User: The target is a copper ion binding protein from Actinomycetes: MMKNTPRTFVGTATFRVNNMSCGHCERALVQEISQVDGVDQVIVDLPNGTVTVVAARPVDRADIAAAVEEAGYALLP

The starting nanobody, numbered sequentially like the target, is: EVQLLESGGGLVQPGGSLRLSCAASGRDLSGSDMAWFRQAPGKERELVSEILGSGGTTYADSVKGRFTISRDNSKNTLYLQMNSLKPEDTAVYYCNALYATPWRVASYWGQGTLVTVSS

Predicted structure:
Amino acid sequence: MMKNTPRTFVGTATFRVNNMSCGHCERALVQEISQVDGVDQVIVDLPNGTVTVVAARPVDRADIAAAVEEAGYALLP
Amino acid sequence: EVQLLESGGGLVQPGGSLRLSCAASGRDLSGSDMAWFRQAPGKERELVSEILGSGGTTYADSVKGRFTISRDNSKNTLYLQMNSLKPEDTAVYYCNALYATPWRVASYWGQGTLVTVSS
């Protein structure tokens, strides 16, 4: 019955992002996510449309979603 | 996997100098944009200086003329020479690298090195 994703994470988490078609747009995405407190690394894989975030301290997944939206993108479910 | 390790911070008196280093490992970053940021207690992280893969440099107005960014690609290392230090330069200094290829864009942060400027 329990299908829970913890609100926070430490270490590595991978997110799928909609509409990753523009090479210049990805720098904004990386920059916004990199400013989230606790984020150590941000790696965008353009062919797969994914963002991998490495957190050195607990990071709230909602903050990642907000950063993605600020950059003009949206996380896929 | 890329790791960035800052060093060279410490306690220094006003007017003094320090040289920060950021040693990169796991990937050759010689063509990448790299930067120094700092974060003082209770403040947001701010850009101090950036060096582009092409060699162009920028500085925040508050440090222009006192700080010099440079890199040694043979050692995969970024530097910040800080002269004429002021108490307002007190902060944790972070190294950042932006790595880009046609299929991947990545940002890496170091752990930071503390600089304290106090008499």

Reply: All structures and binding effects here are inferred by computation, not observed in experiments.

User: Does Leu98Phe/Thr101Ser/Val105Leu reduce the binder's affinity for the target?

Reply: Yes, predicted affinity falls sharply. In the starting CDR3, Leu98 rests against target Arg27, and Thr101 has no steady partner. Val105 meets Glu26 and Val30 on a target helix while forming a backbone hydrogen bond with target Val44. The variant cannot be placed reliably, so no single mutation can be blamed.

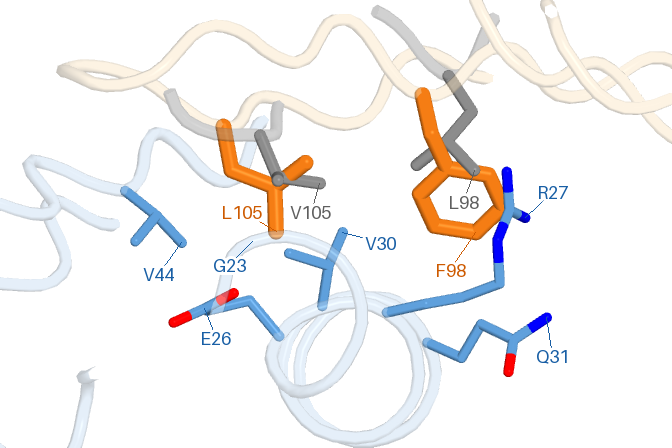
Val105Leu and Leu98Phe near target Glu26, Arg27 and Val30, with old side chains gray, new ones orange and target residues blue. Throughout, dashed lines are the polar contacts of just the one model drawn; only those that persist from model to model count as bonds in the text.

User: Would the Pro102Val/Trp103Leu/Ser107Ile variant be a stronger or a weaker candidate for binding?

Reply: Much weaker, the predictions suggest. Originally, Pro102 grazes target Leu46, Trp103 bonds to the Leu46 backbone and leans on target Pro47, and Ser107 pairs backbones with target Val42. The new side chains might disturb that backbone alignment, but no dependable complex emerges to show it.

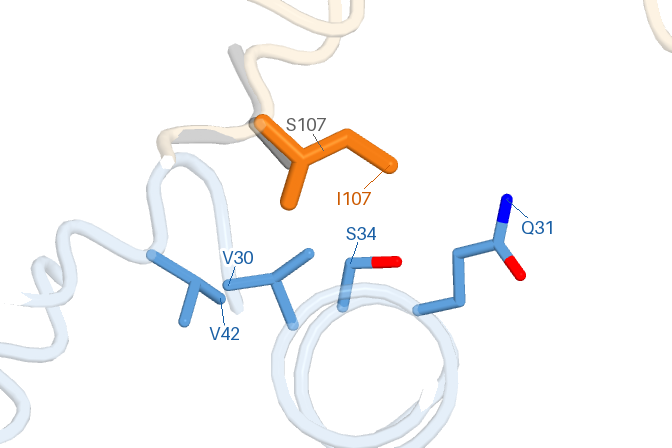
Ser107Ile beside target Val30, Gln31, Ser34 and Val42.

User: Is the Arg104Glu variant expected to keep, gain or lose binding?

Reply: It is expected to gain binding, and becomes the running best. Arginine and glutamate at this CDR3 position both lie against Ile43 on a target strand, so the contacts do not explain the gain. Swapping a positive charge for a negative one may suit the wider electrostatic surroundings.

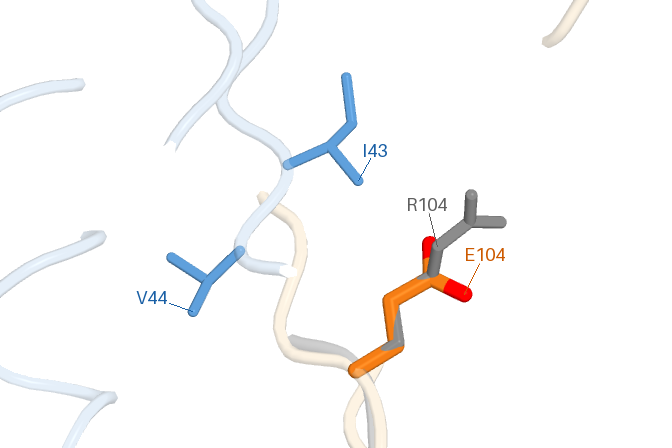
Arg104Glu next to target Ile43 and Val44.

User: Predict the outcome of Thr101Tyr on complex formation.

Reply: Complex formation is predicted to be strongly disfavoured relative to the running best. Thr101 only brushes target Leu46, yet with tyrosine the binder finds no convincing position. Perhaps this part of CDR3 cannot hold a large ring and keep its binding shape.

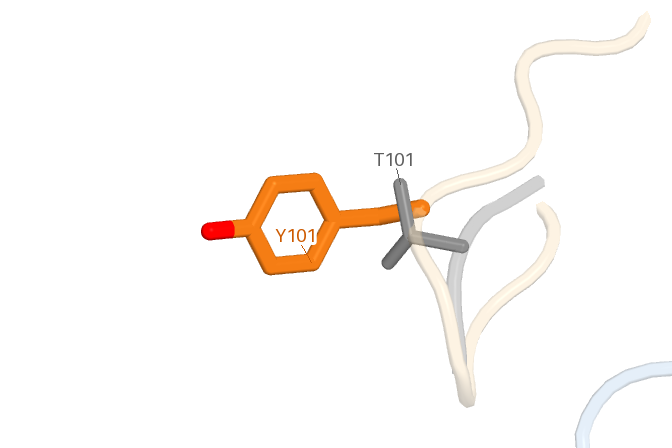
Thr101Tyr overlaid on the earlier design's pose, with no target residue near enough to draw.

User: What consequence does Leu98Tyr/Ser107Asn have for binding?

Reply: Predicted binding becomes far weaker. In the running best, Leu98 touches target Arg27 and Val30, and Ser107 makes its backbone hydrogen bond to target Val42. The variant's placement is too uncertain to reveal what either replacement does, and this design alone cannot separate their effects.

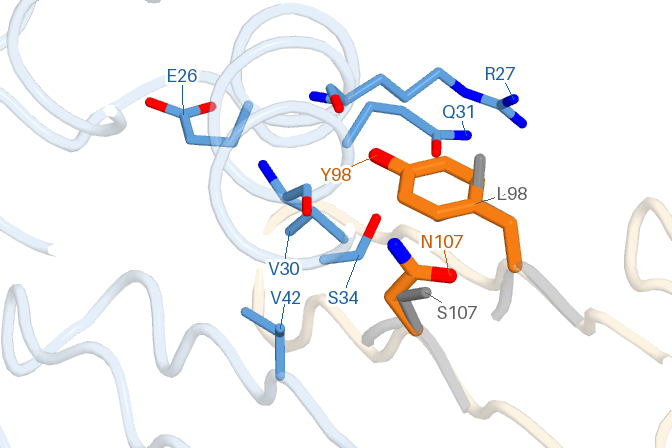
Ser107Asn and Leu98Tyr overlaid on the earlier pose, near target Arg27, Val30, Gln31 and Ser34.

User: Is the interaction likely to be reinforced by Leu98Tyr/Ser107Met?

Reply: Yes, it is predicted to be reinforced, and both mutations join Glu104 in the running best. Tyr98 keeps leucine's contacts with target Arg27 and Val30. Met107 retains the backbone bond to target Val42 and also reaches Val30, Gln31 and Ser34 on the target helix, although binder Trp109 loses a hydrogen bond to the Ser34 backbone.

Only position 107 differs from the previous design, so methionine is clearly preferred to asparagine. Its long, flexible, nonpolar side chain plausibly covers helix surface that a short polar one cannot.

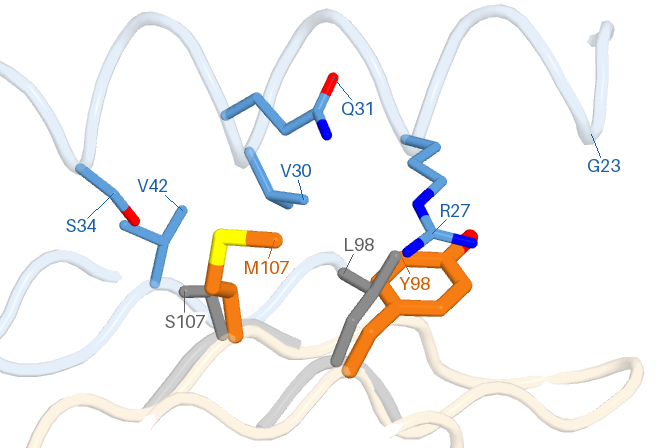
Ser107Met and Leu98Tyr with target Arg27, Val30, Gln31 and Ser34.

User: Does Trp103Thr reduce the binder's affinity?

Reply: No, computed affinity seems steady, and the running best keeps Trp103. Threonine makes the same backbone bond to target Leu46 and still touches target Pro47, which suggests that the large indole ring is dispensable.

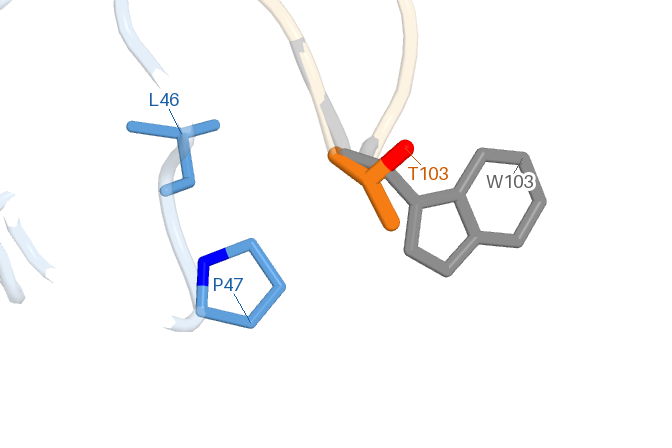
Trp103Thr beside target Leu46 and Pro47.

User: Would Tyr98Phe/Trp103Thr make a stronger or a weaker candidate?

Reply: A weaker one, by prediction. Phe98 still meets target Arg27 and Val30, Thr103 preserves tryptophan's contacts, and binder Val105 gains a contact with target Gly23. Since Trp103Thr alone is neutral, removing the Tyr98 hydroxyl is the likely cost, though no modelled hydrogen bond explains why.

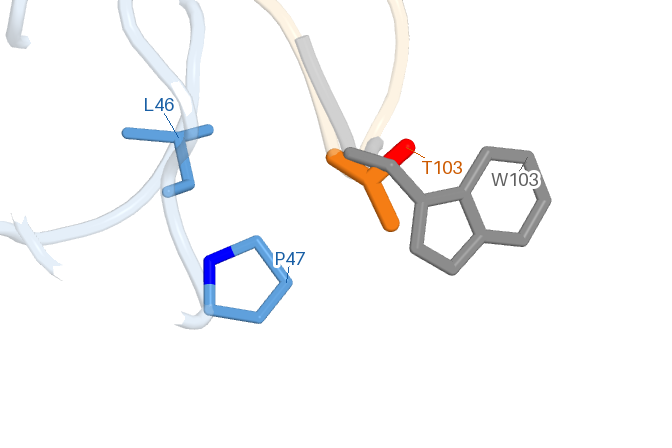
Trp103Thr in this design, with target Leu46 and Pro47.

User: Should I expect Glu50Asn/Tyr98Phe to keep, gain or lose binding?

Reply: It is predicted to lose a great deal. In the running best, Glu50 in CDR2 forms a salt bridge with target Arg27, which binder Tyr98 also touches. Neutral asparagine cannot supply that charge pairing, which may compound the loss of the hydroxyl, but the variant has no trustworthy bound structure to confirm this.

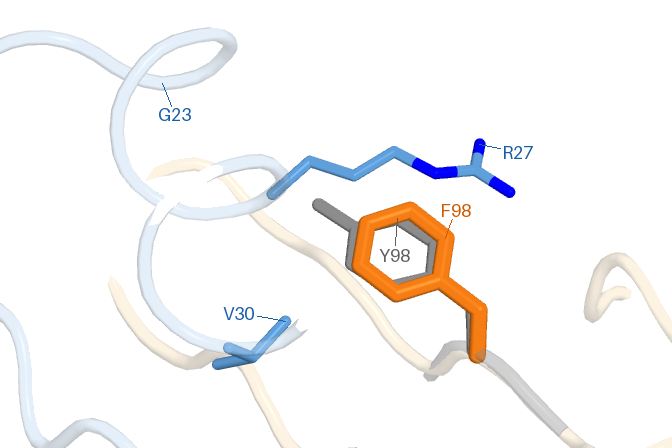
Tyr98Phe overlaid on the earlier pose, near target Gly23, Arg27 and Val30.

User: Predict how Pro102Leu/Val105Tyr affects complex formation.

Reply: It is predicted to be heavily disfavoured, with no settled binding arrangement. Pro102 only skims target Leu46, whereas Val105 sits against target Glu26 and Val30 with its backbone bonded to Val44. Tyrosine may be too bulky between helix and strand, and losing proline may loosen the loop.

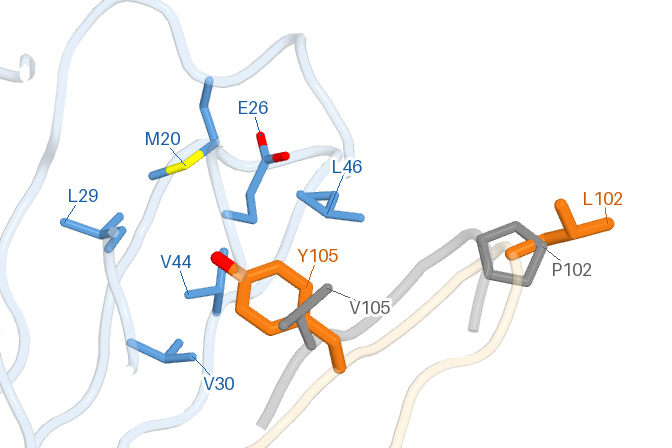
Val105Tyr and Pro102Leu overlaid on the earlier pose, near target Glu26, Val30, Val44 and Leu46.

User: What does Ser32Asn/Thr101Ser/Trp103Thr do to binding?

Reply: Modelled binding becomes stronger, and all three mutations enter the running best. Position 32 in CDR1 has no steady target contact before or after. Ser101 grazes target Leu46 as threonine does, and Thr103 keeps the contacts with target Leu46 and Pro47. Elsewhere, framework Trp109 regains its hydrogen bond to the backbone of target Ser34. A subtle adjustment of the loop could be responsible, but the credit belongs to the combination.

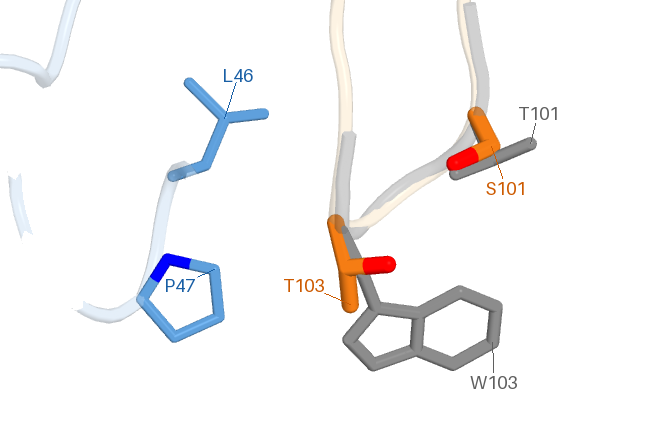
Trp103Thr and Thr101Ser alongside target Leu46 and Pro47.

User: Is Thr103Val/Ala106Tyr likely to reinforce the interaction?

Reply: No, the predicted interaction is badly undermined. Thr103 sits at target Leu46 and Pro47, and Ala106 lies against target Ile43. Valine removes a hydroxyl, while tyrosine puts a large ring where a methyl group meets the strand. Crowding is plausible, though the new contacts cannot be read with confidence.

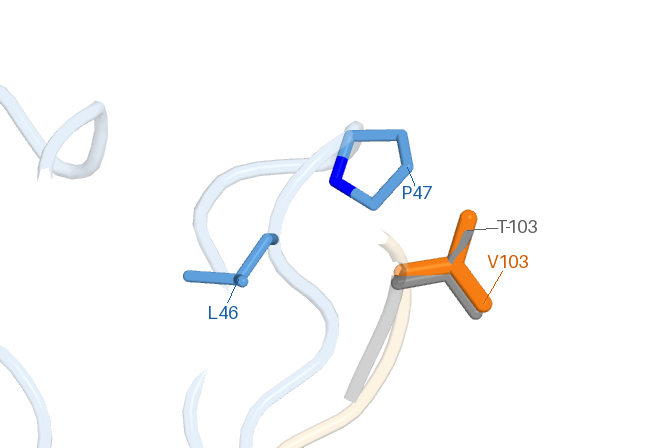
Thr103Val near target Leu46 and Pro47.

User: Does Tyr98Phe/Val105Leu/Met107Lys reduce affinity?

Reply: Yes, computed affinity drops steeply, and the binder has no well-defined placement. All three original residues touch target Val30, so one nonpolar patch is altered from several sides. Lysine may also bring an unwelcome positive charge near target Arg27.

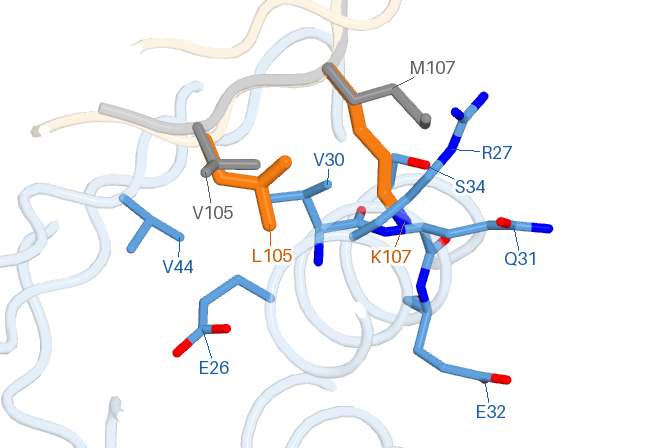
Val105Leu and Met107Lys overlaid on the earlier pose, near target Glu26, Arg27, Val30 and Ser34.

User: Would Ser54Gly/Tyr98Phe/Val105Leu be a stronger or a weaker candidate?

Reply: Weaker, according to the prediction. Position 54 in CDR2 has no steady target contact either way, and Phe98 stays against target Arg27 and Val30. Leu105 keeps valine's contacts and adds target Gly23. The decline fits the earlier apparent cost of Tyr98Phe, so leucine's own effect remains unclear.

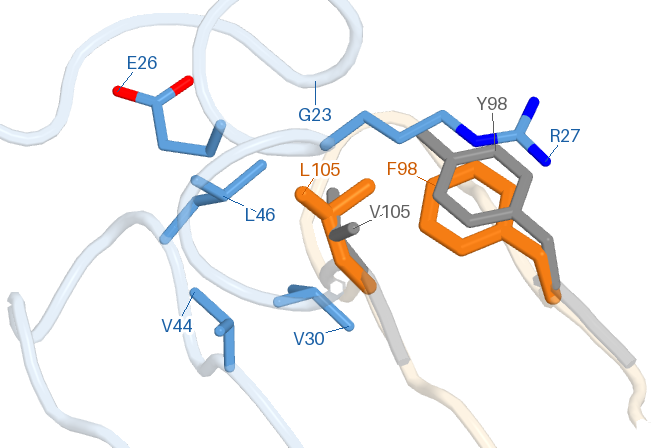
Val105Leu and Tyr98Phe with target Gly23, Glu26, Arg27 and Val30.

User: Is Glu50Gln/Glu104Trp expected to keep, gain or lose binding?

Reply: It is expected to lose binding by a wide margin. Gln50 hardly reaches target Arg27, where glutamate makes a salt bridge, while Trp104 still lies against target Ile43. The binder shifts, parting its Val105 from target Val30 and costing its Trp109 the packing against target Asp40. Both designs that neutralise Glu50 fare poorly, suggesting its charge matters, although neither changes it alone.

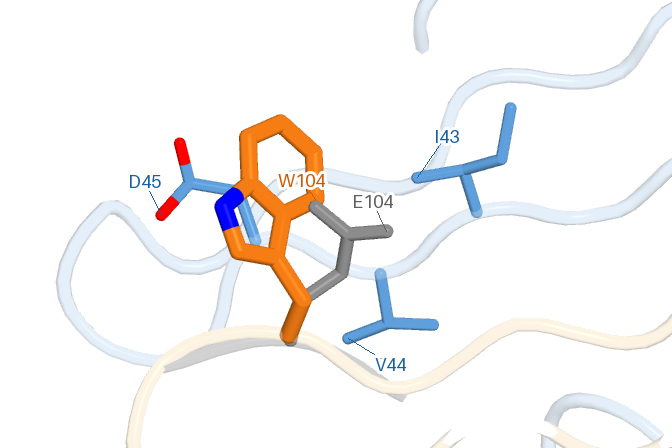
Glu104Trp beside target Ile43, Val44 and Asp45.

User: Predict the effect of Tyr98Phe/Ala106Gly/Met107Ser on complex formation.

Reply: Complex formation is predicted to be greatly disfavoured. Each mutation trims an interface side chain: Tyr98 at target Arg27 and Val30, Ala106 at target Ile43, and Met107 along the target helix. Lost packing and glycine's flexibility are reasonable suspects, but the variant's geometry is unresolved.

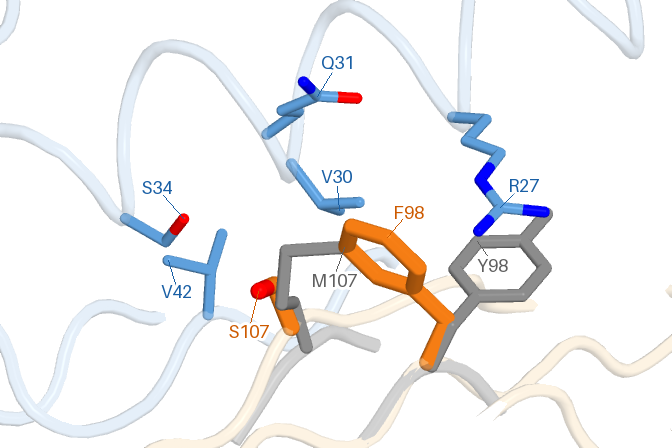
Met107Ser and Tyr98Phe overlaid on the earlier pose, near target Arg27, Val30, Gln31 and Ser34.

User: What consequence does Ser101Arg/Ala106Met/Met107Phe have for binding?

Reply: Predicted binding becomes much weaker. Here the side chains all grow, replacing Ser101 near target Leu46, Ala106 on target Ile43 and Met107 against target Val30, Gln31 and Ser34. The extra bulk may keep CDR3 from lying along the strand, though no reliable complex shows where the trouble arises.

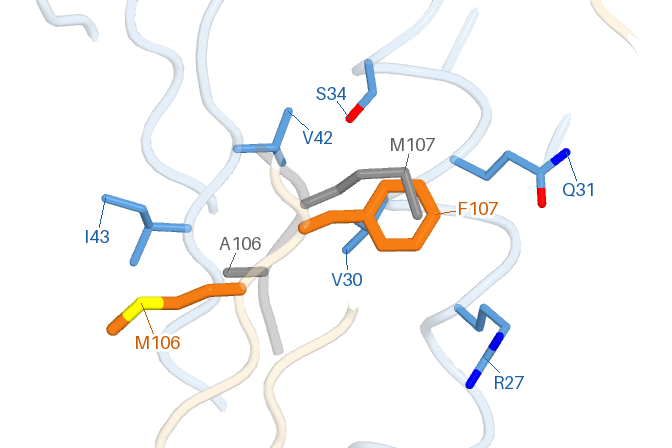
Met107Phe and Ala106Met with target Val30, Gln31, Ser34 and Ile43.

User: Is the interaction likely to be reinforced by Val105Leu/Met107Arg?

Reply: No, it is predicted to be severely undermined. Both new residues preserve the old helix contacts and backbone bonds. However, Arg107 puts a positive charge close to target Arg27, and binder Glu50 loses its salt bridge to that residue. Repulsion is a likely cause, though leucine may contribute.

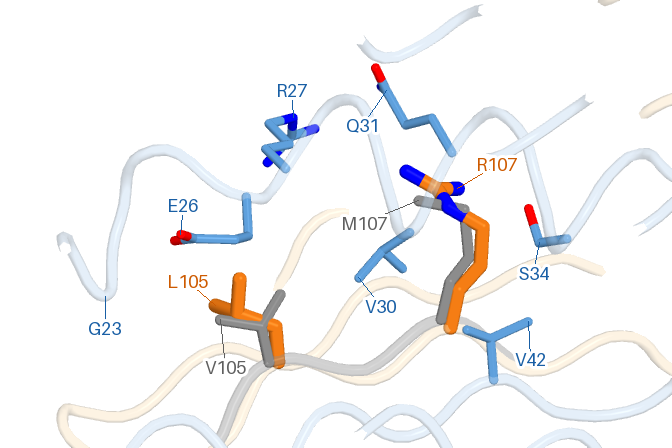
Val105Leu and Met107Arg near target Glu26, Arg27, Val30 and Ser34.

User: Which design is best overall?

Reply: The one carrying Ser32Asn/Leu98Tyr/Thr101Ser/Trp103Thr/Arg104Glu/Ser107Met, which has a confidently modelled interface and is predicted to bind far better than the start. Its sequence is: EVQLLESGGGLVQPGGSLRLSCAASGRDLSGNDMAWFRQAPGKERELVSEILGSGGTTYADSVKGRFTISRDNSKNTLYLQMNSLKPEDTAVYYCNAYYASPTEVAMYWGQGTLVTVSS

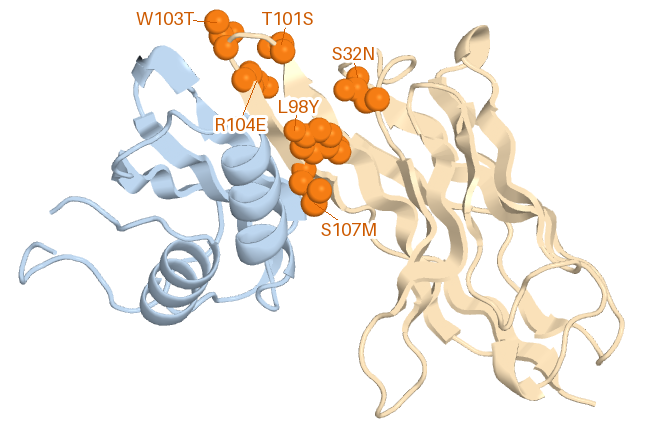
The whole final complex, with the target pale blue, the binder pale orange and side chains that differ from the start as orange spheres.

User: What does this target want from a binder?

Reply: The predictions favour a CDR3 that runs along the target's strand, with the backbones of binder residues 103, 105, 107 and framework 109 bonded to target Leu46, Val44, Val42 and Asp40 respectively. Against the target helix around Val30, they favour tyrosine at 98, compact valine at 105 and flexible, nonpolar methionine at 107. The binder's acidic Asp33 and Glu50 pair with target Arg27. Glutamate is preferred to arginine at 104, and threonine suffices at 103.

They argue against tyrosine at 101, phenylalanine at 98 and asparagine at 107. With less certainty, because those mutations come in combinations, they also discourage a positive charge at 107, neutralising Glu50, replacing Pro102, and adding bulk at 105 or 106.